Side-chain changes in a minibinder against GTP cyclohydrolase 1

The target was bacterial GTP cyclohydrolase 1.

Target sequence: MEQIDKQKIADAVKVILEAVGENPDREGLIDTPMRVARMYEEVFAGLKKDPSVHFDTIFEEQHEELVLVKDIRFSSMCEHHLVPFFGVAHVAYLPQNGRVAGLSKLARVVDDVSRRPQLQERITTTVAEIMMEKLKPLGVMVIMEAEHMCMTIRGVNKPGTKTITSAVRGAFKNDDKLRSEVLALIKHN

Starting binder sequence: GDDESDEERERRRRRRQAAAANFLIGLFMALIMYNEMNGGDEEENEEYREEIEALQDRIEELLSQ

Backbone model:
Amino acid sequence: MEQIDKQKIADAVKVILEAVGENPDREGLIDTPMRVARMYEEVFAGLKKDPSVHFDTIFEEQHEELVLVKDIRFSSMCEHHLVPFFGVAHVAYLPQNGRVAGLSKLARVVDDVSRRPQLQERITTTVAEIMMEKLKPLGVMVIMEAEHMCMTIRGVNKPGTKTITSAVRGAFKNDDKLRSEVLALIKHN
Amino acid sequence: GDDESDEERERRRRRRQAAAANFLIGLFMALIMYNEMNGGDEEENEEYREEIEALQDRIEELLSQ
Repeated sequence: MEQIDKQKIADAVKVILEAVGENPDREGLIDTPMRVARMYEEVFAGLKKDPSVHFDTIFEEQHEELVLVKDIRFSSMCEHHLVPFFGVAHVAYLPQNGRVAGLSKLARVVDDVSRRPQLQERITTTVAEIMMEKLKPLGVMVIMEAEHMCMTIRGVNKPGTKTITSAVRGAFKNDDKLRSEVLALIKHN
Repeated sequence: GDDESDEERERRRRRRQAAAANFLIGLFMALIMYNEMNGGDEEENEEYREEIEALQDRIEELLSQ
């Protein structure tokens, strides 16, 4: 079982601090290398996980109506610069053949896919595809809305800008009314 | 001159230092996001914002020359 090497991460952060001309031993920075290492251990915890295992246990229920779990908070790190992006995911599916996932499992799949160096569009499509393969529903719809801090920092400087990605599979592709129902439910307060 | 000037060499060095400073800004922003996910530590986050501001000033200094 591979573990994230926290000491190696902390040593690397110390080197970067030295490279910009800082003193990593000063009071404000002395703890920073290990704080980053502990944060990375949690933020990248999905690297060693197979997110599809959350659907190895499937409930048999007489429920074949739309299931939506909305406002799943998520955070991730942009693989281009390791700068965070964060927001919400909305995950909907239309069960068939009595196959229903526990509601917490939808959020856990999002977390496991997100806790990696990532692209928002890849998270969106990967969650949808795992659900189609493992739950075998009539369809899946995943929407993610996030703020990317690289757009804040690295020359765009447009705080508050939201990037929206979506993935639709199966019944949601060909049923405009079903997609509209999901969108209305997401906006419901 | 018939070789790369000392000014061109120094400009490249300043660009590399600015890139490292930008990476550190990203690390401090990630620490802020992490603290907010874990119940917040406003004193710690304010320290990180001060570090970010200092790094932003440093980048401006490096690239203005």

All structures and outcomes described here were computed, and none was measured in an experiment.

Round 1. Predicted engagement of the target by the p.Met37Ile + p.Asn38Met + p.Glu44Ala variant waned relative to the starting design. Glu44, on the binder's second helix, had lain against target Arg35 and formed a salt bridge that the short, uncharged alanine could not keep. Binder positions 37 and 38, on the first helix, made little contact before or after, so the lost charge pair was the likeliest cause. The starting design was retained.

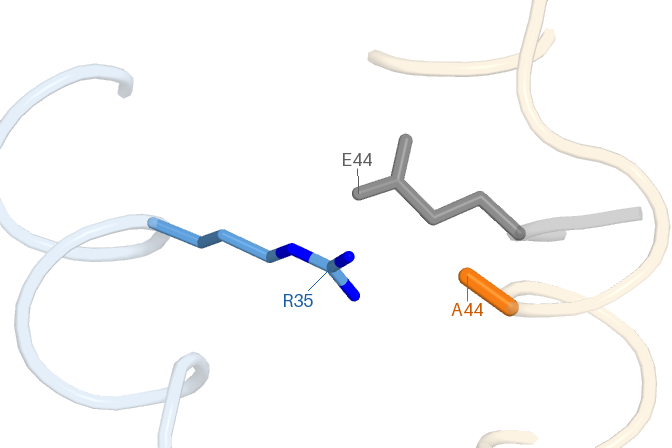
The p.Glu44Ala change beside target Arg35, with the old side chain in gray, the new one in orange and the target in blue. These views use one predicted model apiece and draw its polar contacts as dashes; a bond that most other predictions lack is treated as absent in the text.

Round 2. As a result of p.Ala30Leu + p.Leu31Phe + p.Asn38His, predicted affinity decreased sharply, and the changes were dropped. On the first helix, binder Ala30 had fitted against target Met39, Met77 and Pro84, and binder Leu31 against target Arg35, Val36 and Met39. The variant could not be placed reliably on the target. Enlarging two adjacent interface residues may have crowded the helix out.

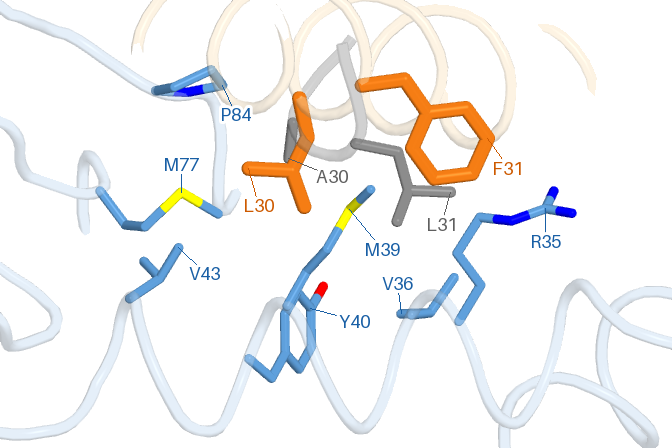
The p.Ala30Leu + p.Leu31Phe changes among target Arg35, Val36, Met39, Met77 and Pro84.

Round 3. Introduced into the starting binder, p.Phe23Met + p.Leu24Met + p.Glu51Arg was a setback for predicted binding and was not kept. On the first helix, position 23 lost target Leu82 and position 24 lost target Val20, suggesting that flexible methionines filled this nonpolar patch less well. On the second, position 51 traded a salt bridge with target Arg26 for hydrogen bonds to target Thr32 and the Gly28 backbone. Binder Glu44 and Tyr48 also let go of target Arg35, so no single loss could be blamed.

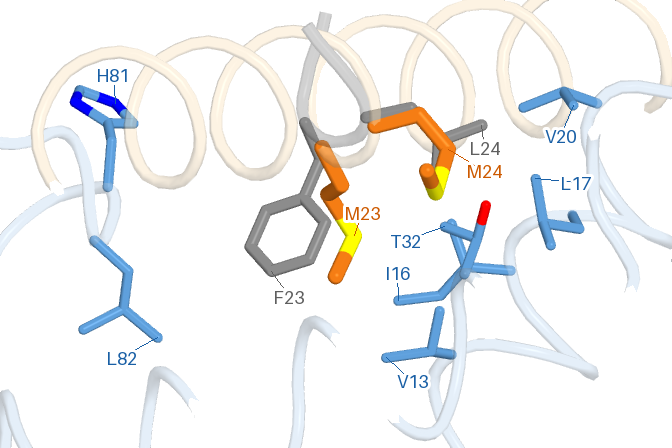
The p.Phe23Met + p.Leu24Met changes near target Ile16, Leu17, Val20 and Leu82.

Round 4. Checked in silico, p.Gln17Met + p.Ala30Pro + p.Glu44Asp looked like a severe downgrade, and the starting design stood. No dependable bound arrangement emerged. Binder Gln17 had only grazed target Ala19 and Val20, and aspartate preserved the charge at position 44. Suspicion therefore fell on the proline, which lacks a backbone amide hydrogen and could have distorted the first helix where it met target Met39, Met77 and Pro84.

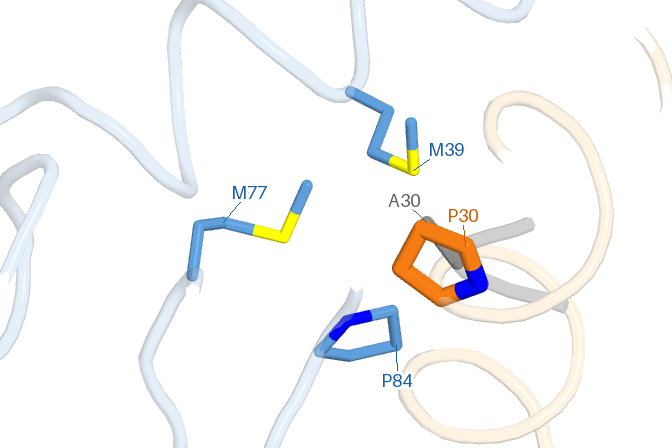
The p.Ala30Pro change, laid onto the earlier design's pose, with target Met39, Met77 and Pro84.

Round 5. Modelled engagement of the target by the p.Met29Gln + p.Met33Arg variant intensified, making it the best design so far. Met33, on the binder's first helix, had rested on the target strand residues Ser75, Pro84 and Phe86. Arginine lay against target Phe86 and Met149 and formed a salt bridge with Glu147, while binder Gln29 kept target Met149 but gave up Ile153. Arginine's long aliphatic stem and charged tip plausibly suited a nonpolar surface bordered by an acid, although neither change was tried alone.

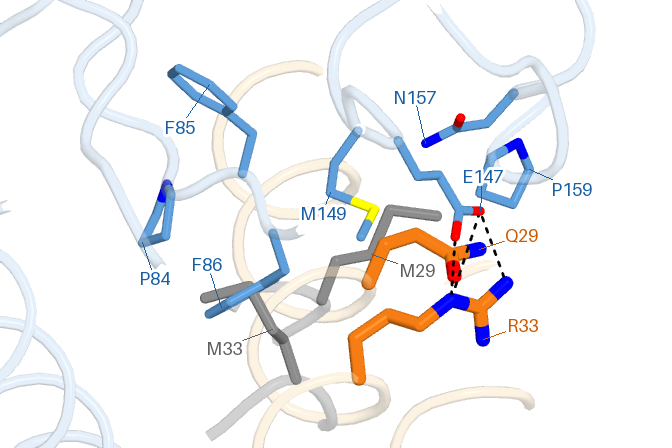
The p.Met29Gln + p.Met33Arg changes with target Pro84, Phe86, Glu147 and Met149.

Round 6. As a result of p.Leu31Phe + p.Met37Ala + p.Glu51Asp, computed affinity fell steeply, and the variant was discarded. Its position on the target was too uncertain for new contacts to be read. Phenylalanine at binder position 31 had also featured in round 2, hinting that the ring was too bulky for the target helix bearing Arg35, Val36 and Met39. Shortening binder Met37, which had touched target Phe86, and binder Glu51, the partner of target Arg26, may also have mattered.

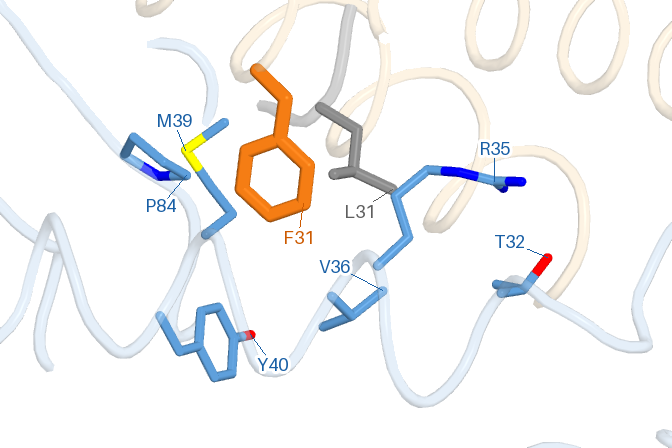
The p.Leu31Phe change with target Thr32, Arg35, Val36 and Met39.

Round 7. Introduced into the round 5 binder, p.Gln17Leu + p.Glu44Asp was about neutral for predicted binding and was not adopted. The leucine, like the glutamine, merely brushed target Ala19 and Val20. Binder Asp44 no longer packed against target Arg35 but kept the salt bridge, suggesting that charge mattered more than length there. This tolerance also strengthened the case against the proline of round 4.

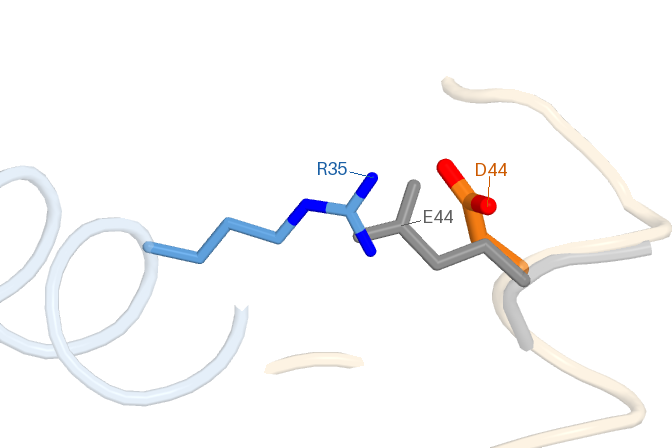
The p.Glu44Asp change beside target Arg35.

Round 8. Assessed by computation, p.Ala21Leu + p.Arg33Met looked like a major downgrade and was set aside. The variant yielded no trustworthy complex. Binder Ala21 had scarcely reached target Val20, whereas binder Arg33 had paired with target Glu147, as methionine cannot. Losing that pair was a plausible but incomplete explanation, since the starting design had been placed on the target with methionine at this position.

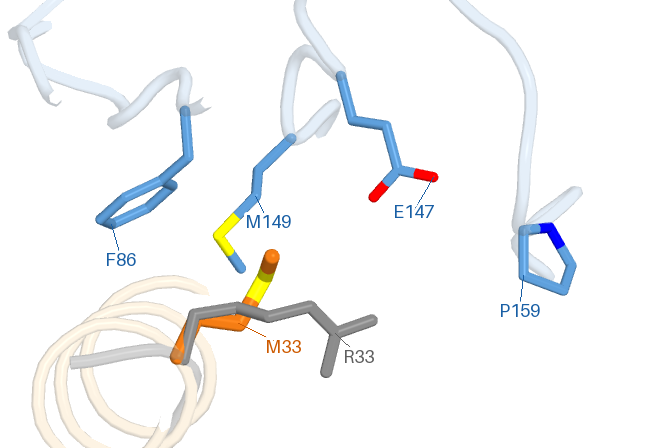
The p.Arg33Met change with target Phe86, Glu147 and Met149.

Round 9. Predicted engagement by the p.Asn22Glu + p.Tyr34Trp + p.Leu55Phe variant strengthened, and all three changes were carried forward. On the first helix, binder Glu22 stayed against target Ile153 and added a salt bridge to Arg154 in the same loop. Binder Trp34 preserved the tyrosine's contacts, including the hydrogen bond to target Glu42, and its broader ring also reached target Arg38. On the second helix, Phe55 settled against the target's Val20 and Glu22, where leucine had hardly made contact. Any of these additions could have contributed.

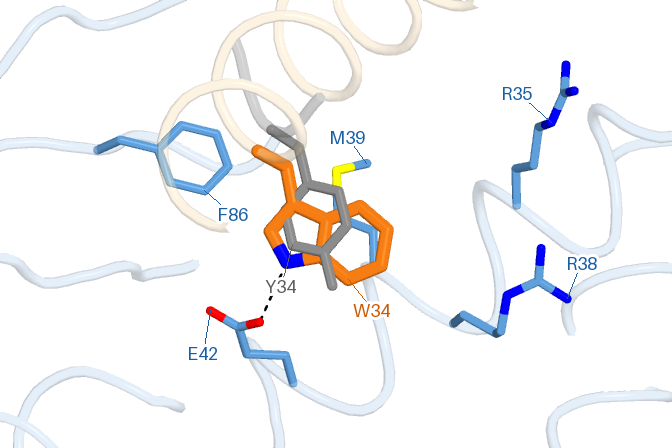
The p.Tyr34Trp change with target Arg38, Met39, Glu42 and Phe86.

Round 10. As a result of p.Gln29Met + p.Arg33Met + p.Trp34Tyr, expected affinity decreased greatly, and the round 9 design stood. Restoring these starting residues cost position 29 a hydrogen bond to target Thr152, position 33 its salt bridge to target Glu147, and position 34 its packing against target Arg38 and Phe86. Both methionines still found nonpolar partners, which suggested that greasy contact alone did not replace matched polar groups here.

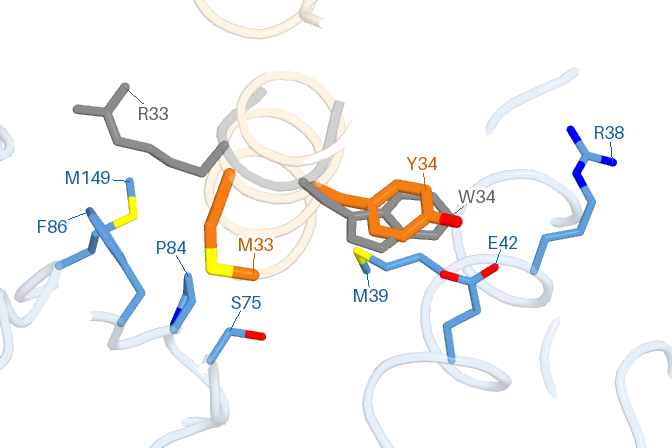
The p.Arg33Met + p.Trp34Tyr changes with target Arg38, Glu42, Pro84 and Phe86.

Round 11. Introduced into the best design so far, p.Phe23Val + p.Leu27Met was a large setback for modelled binding and was rejected. Binder Phe23 had spanned target Ile16 and Val83, whereas valine only skimmed Ile16. One helical turn along, binder Met27 kept target Val36 but exchanged Tyr40 for Val13. Packing also slipped farther away, as between binder Trp34 and target Phe86, so the original pair may have helped to seat the whole helix.

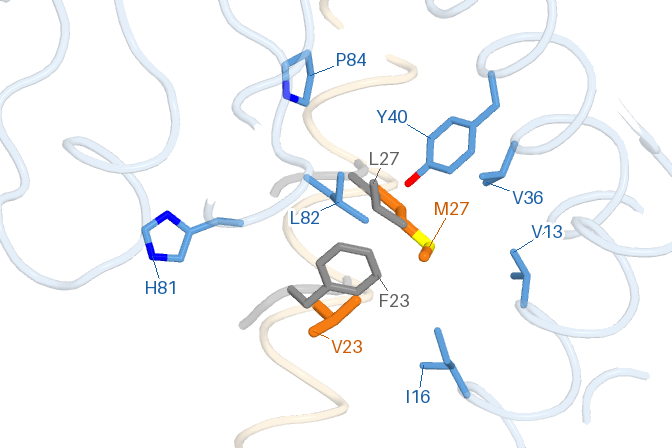
The p.Phe23Val + p.Leu27Met changes with target Val13, Ile16, Val36 and Tyr40.

Round 12. Checked in silico, p.Gly26Met + p.Tyr48Thr looked like an upgrade, and both changes were kept. Lacking a side chain, binder Gly26 had made only glancing contact with target Val83 and Met149. Methionine reached from the first helix to pack against both, and against target Cys150 and Ile153. On the second helix, Thr48 hydrogen-bonded to target Arg35, on which the tyrosine had leaned. Filling a nonpolar gap with a better helix former was an attractive explanation, but the two contributions were not separated.

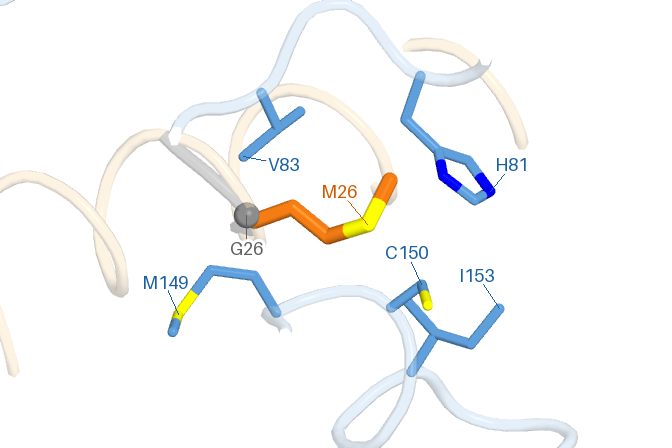
The p.Gly26Met change with target Val83, Met149, Cys150 and Ile153.

Round 13. Computed engagement by the p.Ala21Leu + p.Phe23Trp + p.Ala54Arg variant persisted essentially unchanged, and the round 12 design was retained. Binder Leu21 gained packing against target Val20, and binder Trp23 kept target Ile16 and Val83 while hydrogen-bonding to the His81 backbone. However, Arg54 on the binder's second helix brought a positive charge near target Arg26, perhaps cancelling those gains. The tolerance of leucine at position 21 pointed toward p.Arg33Met as the larger problem in round 8.

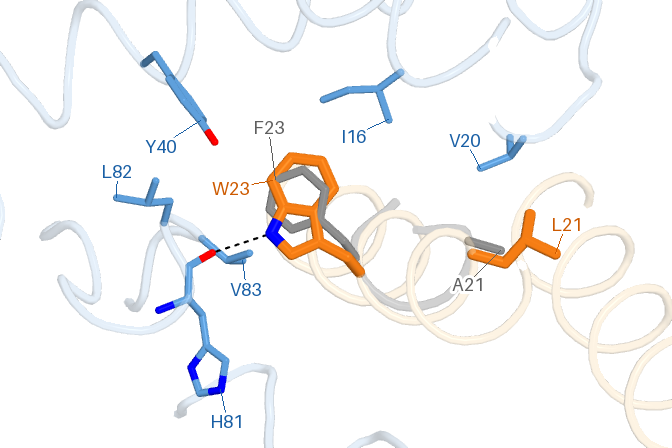
The p.Ala21Leu + p.Phe23Trp changes with target Ile16, Val20, His81 and Val83.

Round 14. As a result of p.Ala21Ile + p.Leu24Ser + p.Phe28Arg, predicted affinity dropped far below that of the best design so far, which stayed in place. No credible binding geometry was found. Binder Leu24 had nestled among target Ile16, Leu17 and Val20, and binder Phe28 had lain against target Thr32. A small polar residue and a charged one probably broke up the nonpolar face of the first helix.

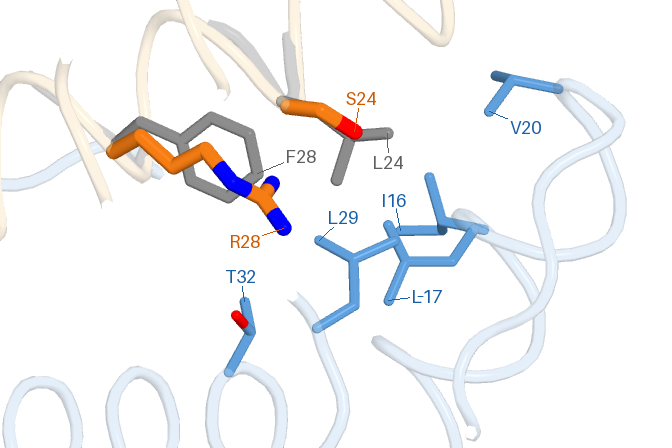
The p.Leu24Ser + p.Phe28Arg changes, laid onto the earlier design's pose, with target Ile16, Leu17, Val20 and Thr32.

Round 15. Introduced into the round 12 binder, p.Glu22Asp + p.Leu31Val was a heavy setback for predicted binding and was not kept. The direct contacts did not explain it: binder Asp22 still paired with target Arg154, and binder Val31 still met target Arg35, Val36 and Met39. Elsewhere, binder Phe23 lost target Val83 and binder Met26 lost target Met149. Both replacements were shorter and poorer helix formers, and may have shifted or destabilized the first helix.

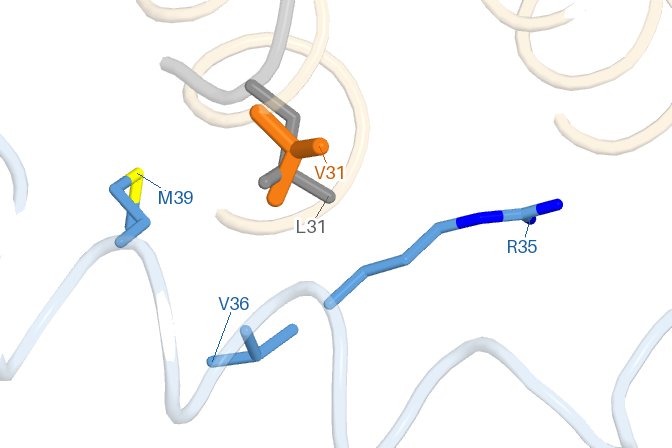
The p.Leu31Val change with target Arg35, Val36 and Met39.

The best design overall was that of round 12, predicted to bind far better than the start. It carried p.Asn22Glu + p.Gly26Met + p.Met29Gln + p.Met33Arg + p.Tyr34Trp + p.Tyr48Thr + p.Leu55Phe, and its interface was modelled with confidence.

Final binder sequence: GDDESDEERERRRRRRQAAAAEFLIMLFQALIRWNEMNGGDEEENEETREEIEAFQDRIEELLSQ

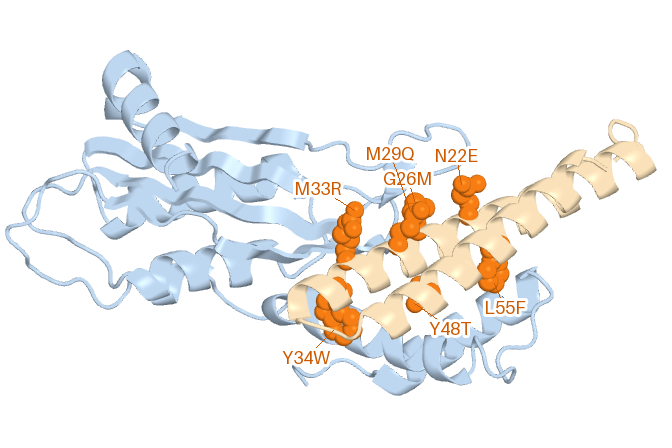
The whole final complex, with the target in pale blue, the binder in pale orange and the side chains that differ from the start as orange spheres.

Against this target, the predictions favored a first helix with a closely fitted nonpolar face. It offered an aromatic ring at position 23 for target Ile16 and Val83, and leucines at 24, 27 and 31 for the target helices bearing Leu17 and Val36. Methionine at 26 reached target Val83 and Met149, while a small alanine at 30 sat against target Met39 and Pro84.

Around that face, they favored matched polar groups: binder Glu22 for target Arg154, Gln29 for target Thr152, Arg33 for target Glu147, and Trp34 for target Glu42. The second helix supplied an acid at 44 and threonine at 48 for target Arg35, glutamate at 51 for target Arg26, and phenylalanine at 55 against target Leu17.

Because changes always came in groups, each preference remained an inference. With that caution, the predictions argued against bulk or proline at binder position 30, phenylalanine or valine at 31, a small residue at 23, polar residues at 24 and 28, and removal of the charges at 33 and 44.